# A minibinder for ubiquitin-like protein ATG12

Target sequence, ATG12: MSDCLTHSYIYIDVLLKAVGDTPIMKTKKWSVEKGRTVQSLSQFISRFLKMEANEQLFIYVNQSFSPSPDQEVGVLFECFGSDGKLVLHYCKSQAWG

Starting binder sequence: DEEEEAAGETAEDRELDRFLSEYLRAMAPSLSAADKREAKRKARIYSRFVRRGDYRRARRLLRRLRGKPYYRVMESIANILQ

Co-folded model of the target and the binder:
Amino acid sequence: MSDCLTHSYIYIDVLLKAVGDTPIMKTKKWSVEKGRTVQSLSQFISRFLKMEANEQLFIYVNQSFSPSPDQEVGVLFECFGSDGKLVLHYCKSQAWG
Amino acid sequence: DEEEEAAGETAEDRELDRFLSEYLRAMAPSLSAADKREAKRKARIYSRFVRRGDYRRARRLLRRLRGKPYYRVMESIANILQ
Repeated sequence: MSDCLTHSYIYIDVLLKAVGDTPIMKTKKWSVEKGRTVQSLSQFISRFLKMEANEQLFIYVNQSFSPSPDQEVGVLFECFGSDGKLVLHYCKSQAWG
Repeated sequence: DEEEEAAGETAEDRELDRFLSEYLRAMAPSLSAADKREAKRKARIYSRFVRRGDYRRARRLLRRLRGKPYYRVMESIANILQ
């Protein structure tokens, strides 16, 4: 029983969290079609943050690992999602410590 | 419908339109062109309500979009605009 049932099966919610000195997006939760890749998401975030071509954006699942750019977010959601959301961290420098 | 169209376009409206086009293309490519255009139109109206502090009308607009193919995306856009 859900008012959004007709649309929810092709979308997941992604919760984006900034790490370090990376600019913080005001809104953190984004609806994304399951078939989108990490690369697609990274490209969007990079454009949103107006990053220069020589800057690289890193995406991490929680604080554990950086998924392959070709990885579909729907698969990541099935494997690592919690409370209806997939939590991804983003930063402009590697978050090794 | 009591939805109000902007009388003119500001630089902020143009920036918003570019962002919405990029977001919809990147995150919701399955939506039809008509649905994407309508989502952008509604998002601009929502944005104006929020910028004017008229949160009641902004919420009402969002609630009225339930059932539309782009509703889930519109929820996300609304969160981005706040």

No binding measurements were used here; every structure and outcome is a computed prediction.

## The edge of helix 2 and the end of helix 5

The first design changed the binder's Glu22 to Asp. This glutamate, in helix 2, only grazed Phe44 and Arg47 of the target. The design ranked about level with the starting sequence, which remained the current lead. Asp22 formed a salt bridge with target Arg47, but pairing those charges brought no evident advantage.

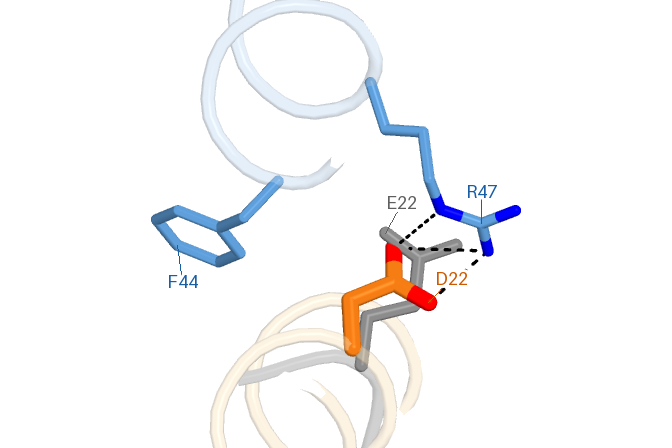
Glu22 to Asp beside target Phe44 and Arg47, with the old side chain in gray, the new one in orange and the target's residues in blue. Only one of the repeated predictions is pictured each time, with dashes for its possible hydrogen bonds; a bond that most other predictions lack is treated as absent in the text.

Near the end of the binder's helix 5, the next replacement was Leu81 to Gln. The leucine had no consistent contact with the target. Predicted binding was weaker, and the replacement was dropped. The variant could not be placed reliably on ATG12, a result that the contacts do not explain.

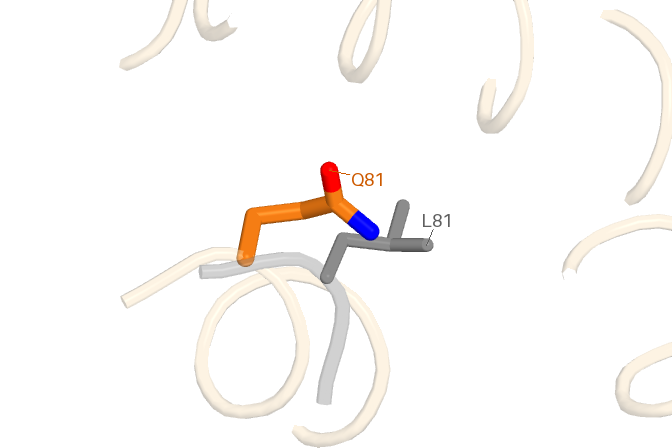
Leu81 to Gln, with no target residue near enough to be drawn.

One position earlier, a design changed Ile80 to Met. The isoleucine rested against target Thr27 and Trp30. This design scored above the starting sequence and became the current lead. Met80 kept both partners, while elsewhere binder Pro69 came against target His7, binder Arg72 met target Ser8, and binder Ser76 gained a hydrogen bond to target Ser31. The flexible, unbranched methionine may have let helix 5 settle more comfortably against the target.

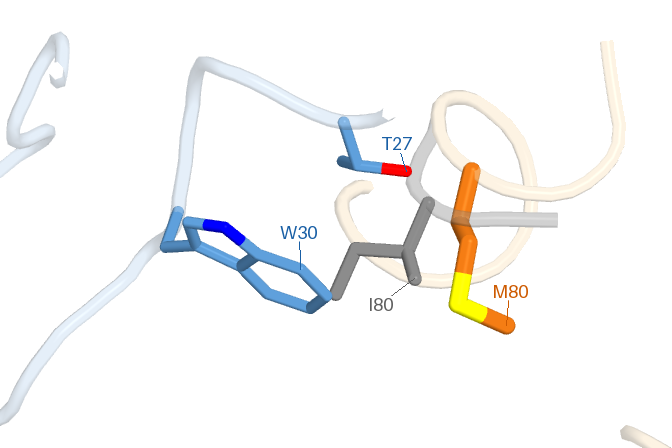
Ile80 to Met, shown with target Thr27 and Trp30.

## The face of helix 2 and the loop before helix 5

With Met80 in place, the next design changed Tyr23 to Asn in helix 2. The tyrosine lay against target Trp30 and Phe44 and made a hydrogen bond to the backbone of target Ser31. The result was a large predicted loss, so Tyr23 stayed. No dependable bound arrangement emerged for the variant. Asparagine can form hydrogen bonds, but it is probably too short to reach the same backbone group, and it has no ring to cover the aromatic pair.

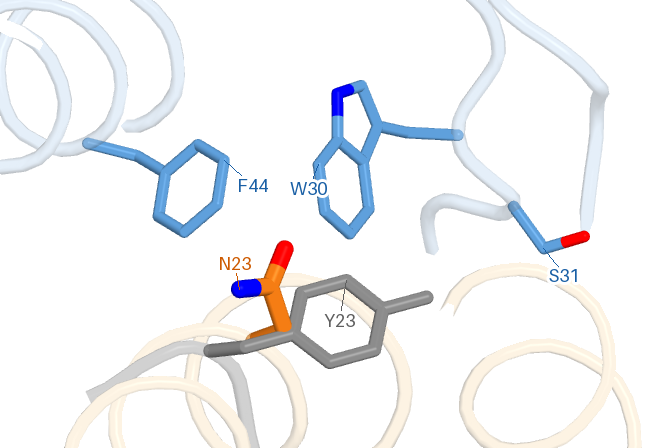
Tyr23 to Asn, with the variant overlaid on the earlier design's pose near target Trp30, Ser31 and Phe44.

In the binder loop leading into helix 5, a design changed Pro69 to Tyr. The proline touched target His7. The ranking was essentially unchanged, and the current lead was retained. Tyr69 also touched His7, while binder Glu22 lost its packing with target Arg47, binder Arg72 left target Ser8, and binder Ser76 lost its added hydrogen bond to target Ser31. Those contacts could apparently come and go with little net effect.

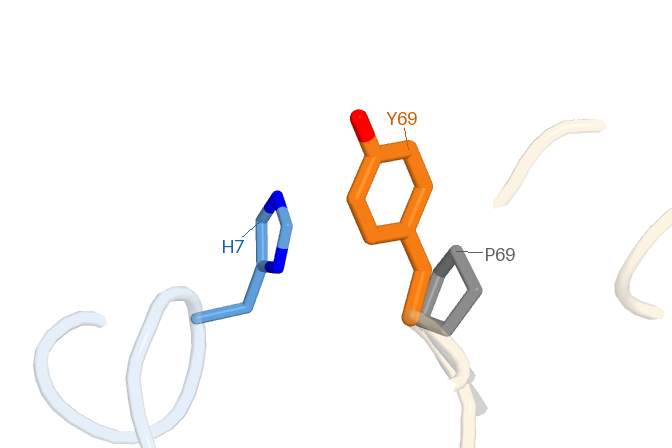
Pro69 to Tyr next to target His7.

Back in helix 2, the next replacement was Ala26 to Tyr. The alanine's methyl group sat against target Phe44. The design scored about the same as the current lead and was not carried forward. Tyr26 spread across target Gln43, Phe44 and Arg47, and its backbone made a hydrogen bond to target Arg36, while a hydrogen bond from binder Ser76 to target Ser31 disappeared. The cost of fitting in a large ring may have offset the wider contact.

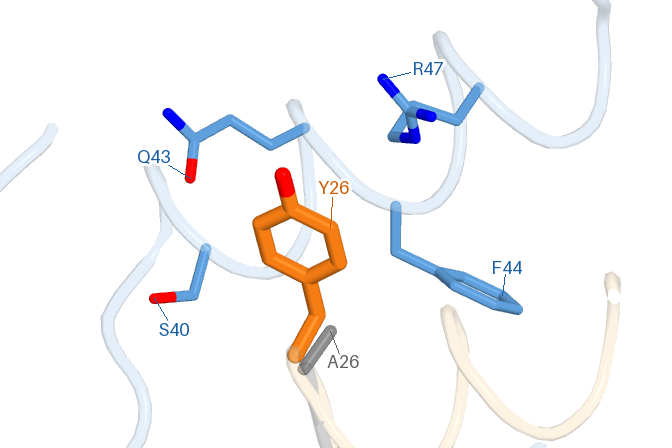
Ala26 to Tyr among target Ser40, Gln43, Phe44 and Arg47.

## The loop after helix 2

A design then changed the binder's Pro29 to Glu. The proline leaned on target Glu33 and Arg36. Predicted binding was much weaker, and the proline was kept. The variant had no well-defined position on the target. Glutamate would loosen a backbone that proline restrains and put a negative charge near target Glu33, and either effect could have contributed.

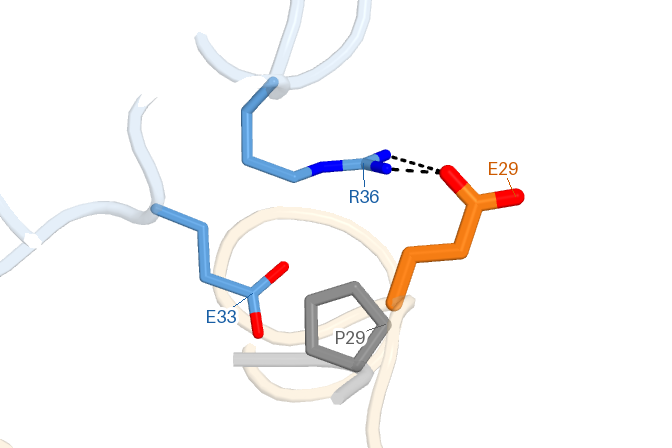
Pro29 to Glu, shown with target Glu33 and Arg36.

The neighboring replacement was Ser30 to Met. This binder serine made hydrogen bonds to target Glu33 through both its backbone and its side chain. The design ranked far worse than the current lead and was set aside. Its placement on ATG12 was uncertain, but methionine lacks the hydroxyl that helped hold the target's carboxylate, and its bulk may also have crowded the loop.

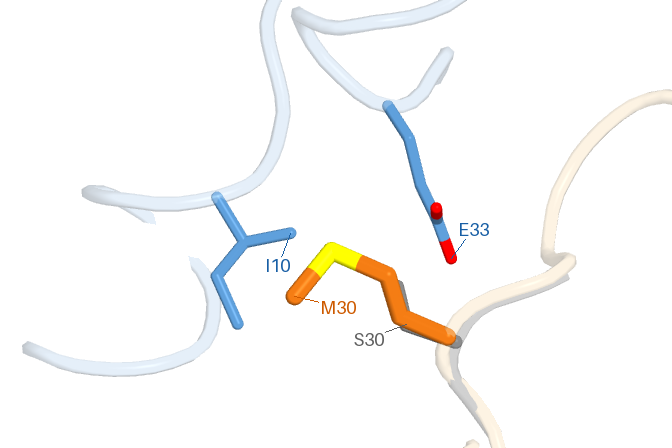
Ser30 to Met near target Ile10 and Glu33.

## Helix 2 along the target's aromatic patch

The next design changed Phe19 to Val in the binder's helix 2. The phenylalanine contacted an aromatic cluster on the target, made up of Trp30, Phe44 and Phe48. A large predicted gain followed, and the design, carrying both Val19 and Met80, became the current lead.

Of that cluster, Val19 touched only Phe48. Binder Glu22 now lay against target Phe44, and binder Ser76 gave up a hydrogen bond to target Ser31. The contacts alone do not account for so large a gain. One possibility is that the ring had crowded the cluster, and that a smaller hydrophobic side chain let the helix seat better.

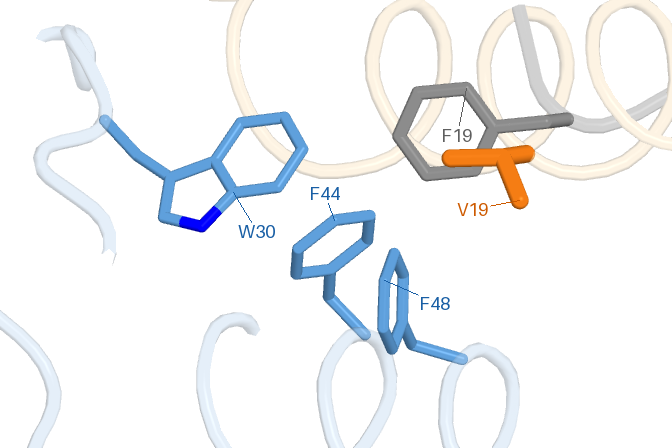
Phe19 to Val facing target Trp30, Phe44 and Phe48.

One helical turn along, a design changed Glu22 to Tyr. In the current lead, the glutamate rested on target Phe44 and Arg47. The design scored far below that lead, so Glu22 remained. Tyr22 contacted target Gln43, Phe44 and Arg47 and made hydrogen bonds to the backbone of the first two. Since aspartate had been tolerated earlier, this site may prefer a modestly sized acidic residue near the positive Arg47 to a bulky neutral ring.

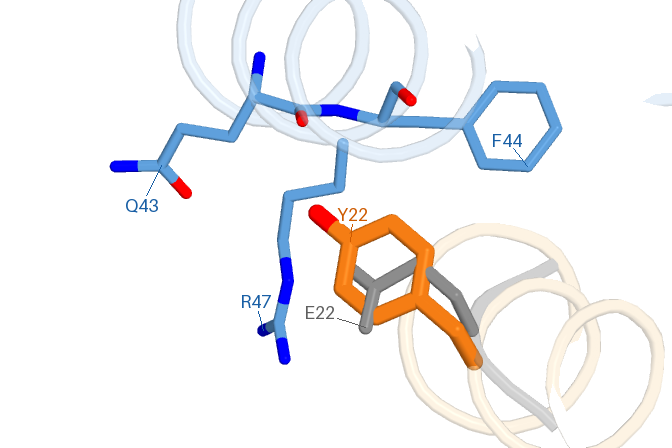
Glu22 to Tyr alongside target Gln43, Phe44 and Arg47.

At the end of helix 2, the next replacement was Met27 to Trp. The methionine nestled among target Val32, Ser40, Leu41 and Phe44, and its backbone made a hydrogen bond with that of target Glu33. The design ranked worse and was not kept. Trp27 preserved those contacts, reached target Trp30 and added a hydrogen bond to the backbone of target Ser40, but binder Met80 lost its own contact with Trp30. The larger indole may have fitted here at the expense of helix 5.

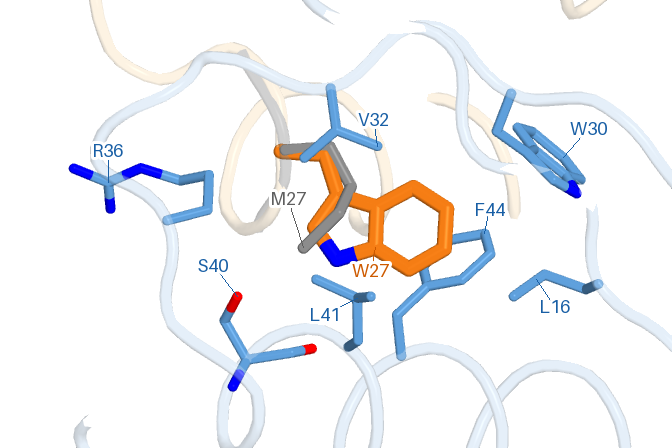
Met27 to Trp, with nearby target residues including Trp30, Val32, Ser40, Leu41 and Phe44.

Another design at this position changed Met27 to Asp, again replacing the side chain that lay among target Val32, Ser40, Leu41 and Phe44. Predicted binding was far weaker than for the current lead, and methionine stayed. The variant could not be positioned with confidence. A short, charged side chain would probably leave this largely hydrophobic pocket underfilled and would be costly to remove from water.

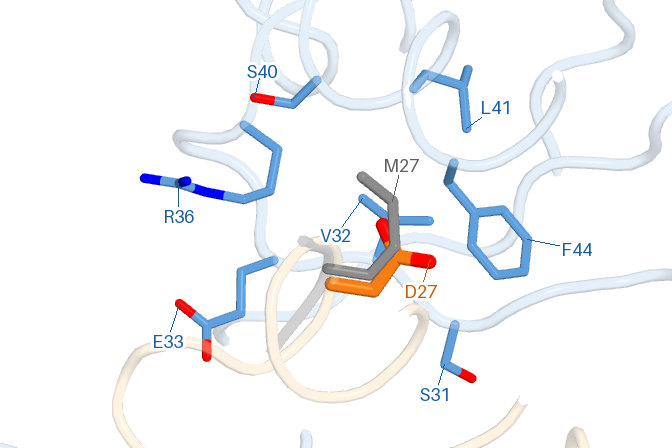
Met27 to Asp, with the variant overlaid on the earlier design's pose near target residues including Val32, Glu33, Ser40, Leu41 and Phe44.

Toward the other end of helix 2, a design changed Glu15 to Tyr. The glutamate made only glancing contact with target Lys50. The outcome was a predicted loss, leaving the current lead as it was. Tyr15 likewise just brushed Lys50, and binder Val73 gained packing against target Tyr11. Opposite charges attract even without close contact, so removing the acid near the lysine may explain the loss.

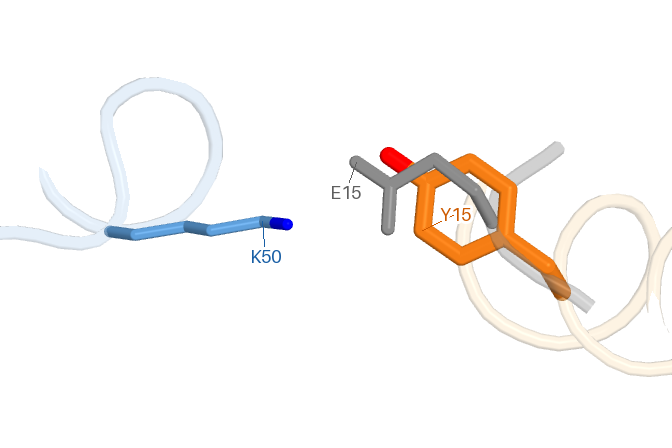
Glu15 to Tyr near target Lys50.

The next replacement was Ala26 to Leu. In the current lead, this binder alanine only skimmed target Arg36, Ser40 and Phe44. Predicted binding was stronger, and Leu26 joined Val19 and Met80 in the current lead. The leucine lay against target Gln43 and Phe44, while binder Glu22 lost its contact with Phe44. A medium-sized aliphatic group may cover this surface better than alanine and fit more easily than tyrosine. That comparison is imperfect, because Tyr26 was tried while the binder still had Phe19.

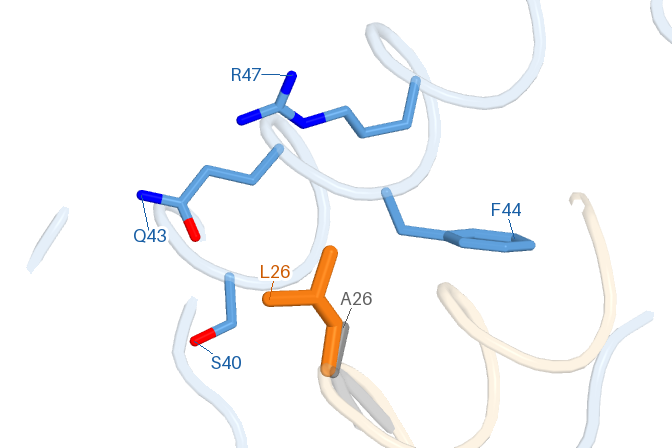
Ala26 to Leu among target Ser40, Gln43, Phe44 and Arg47.

## The target strands around Tyr11 and Ser31

In the binder's helix 5, a design changed Val73 to Phe. The valine was in marginal contact with target Tyr11. This design scored below the current lead and was dropped. Phe73 pressed against target Tyr11 and Ser31, but binder Ala28 lost its packing with Tyr11 and binder Arg72 lost its packing with Ser31. The ring seems to have displaced its neighbors from surface they already covered.

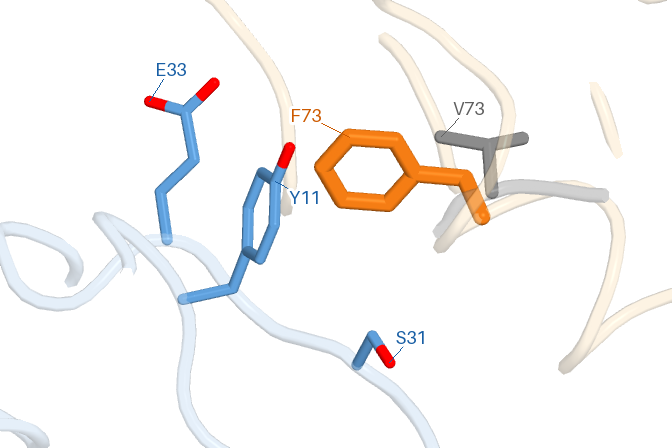
Val73 to Phe, shown with target Tyr11, Ser31 and Glu33.

On helix 2, a design changed Tyr23 to Ala. The tyrosine still lay against target Trp30 and Phe44, with its hydrogen bond to the backbone of target Ser31. The design ranked far worse, and the tyrosine was retained. As with asparagine, no trustworthy bound structure was obtained. Both results suggest a need for tyrosine's size and reach, although neither separates the contribution of the ring from that of the hydroxyl.

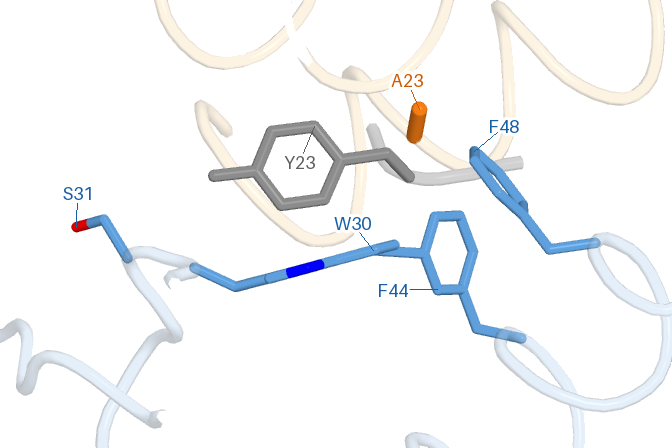
Tyr23 to Ala, with the variant overlaid on the earlier design's pose near target Trp30, Ser31, Phe44 and Phe48.

## The whole interface

The best design combined Ile80 to Met, Phe19 to Val and Ala26 to Leu. It ranked far better than the starting binder, and its interface was predicted with confidence.

Final binder sequence: DEEEEAAGETAEDRELDRVLSEYLRLMAPSLSAADKREAKRKARIYSRFVRRGDYRRARRLLRRLRGKPYYRVMESIANMLQ

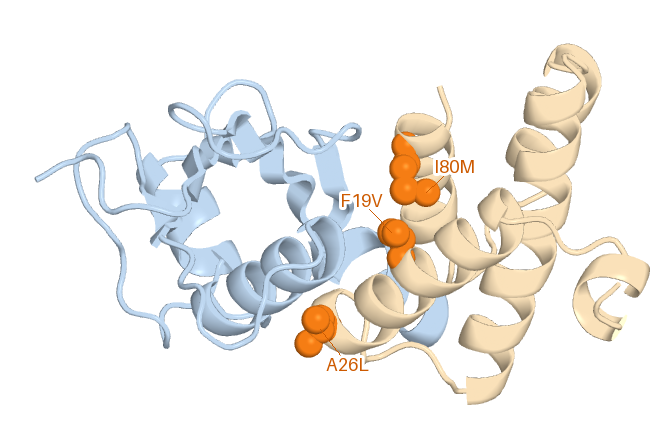
The final complex, with the target in pale blue, the binder in pale orange and the side chains that differ from the start as orange spheres.

The predictions favored a binder that covered ATG12's Trp30, Phe44 and Phe48 with hydrophobic side chains of the appropriate size. On helix 2, that meant a small one at position 19, tyrosine at 23 reaching the backbone of target Ser31, leucine at 26, and flexible methionine at 27 in the pocket by target Val32 and Leu41. On helix 5, methionine at 80 was preferred to isoleucine against target Thr27 and Trp30.

Around this core, the predictions favored keeping binder Pro29 and Ser30 at target Glu33, along with acidic residues at 15 and 22, which formed salt bridges with target Lys50 and Arg47 in the final model. Binder Arg72 also paired with target Asp13, though it was never varied.

The predictions argued against shrinking Tyr23, putting an acid at 27 or 29, replacing Ser30 with a bulky nonpolar residue, and placing large aromatics at 15, 22, 27 or 73. They also favored leucine over glutamine at 81, despite its lack of steady target contact. Fit appeared to matter more than the extent of contact: several larger side chains touched more of ATG12 and ranked worse, whereas the largest predicted gain came from making one smaller.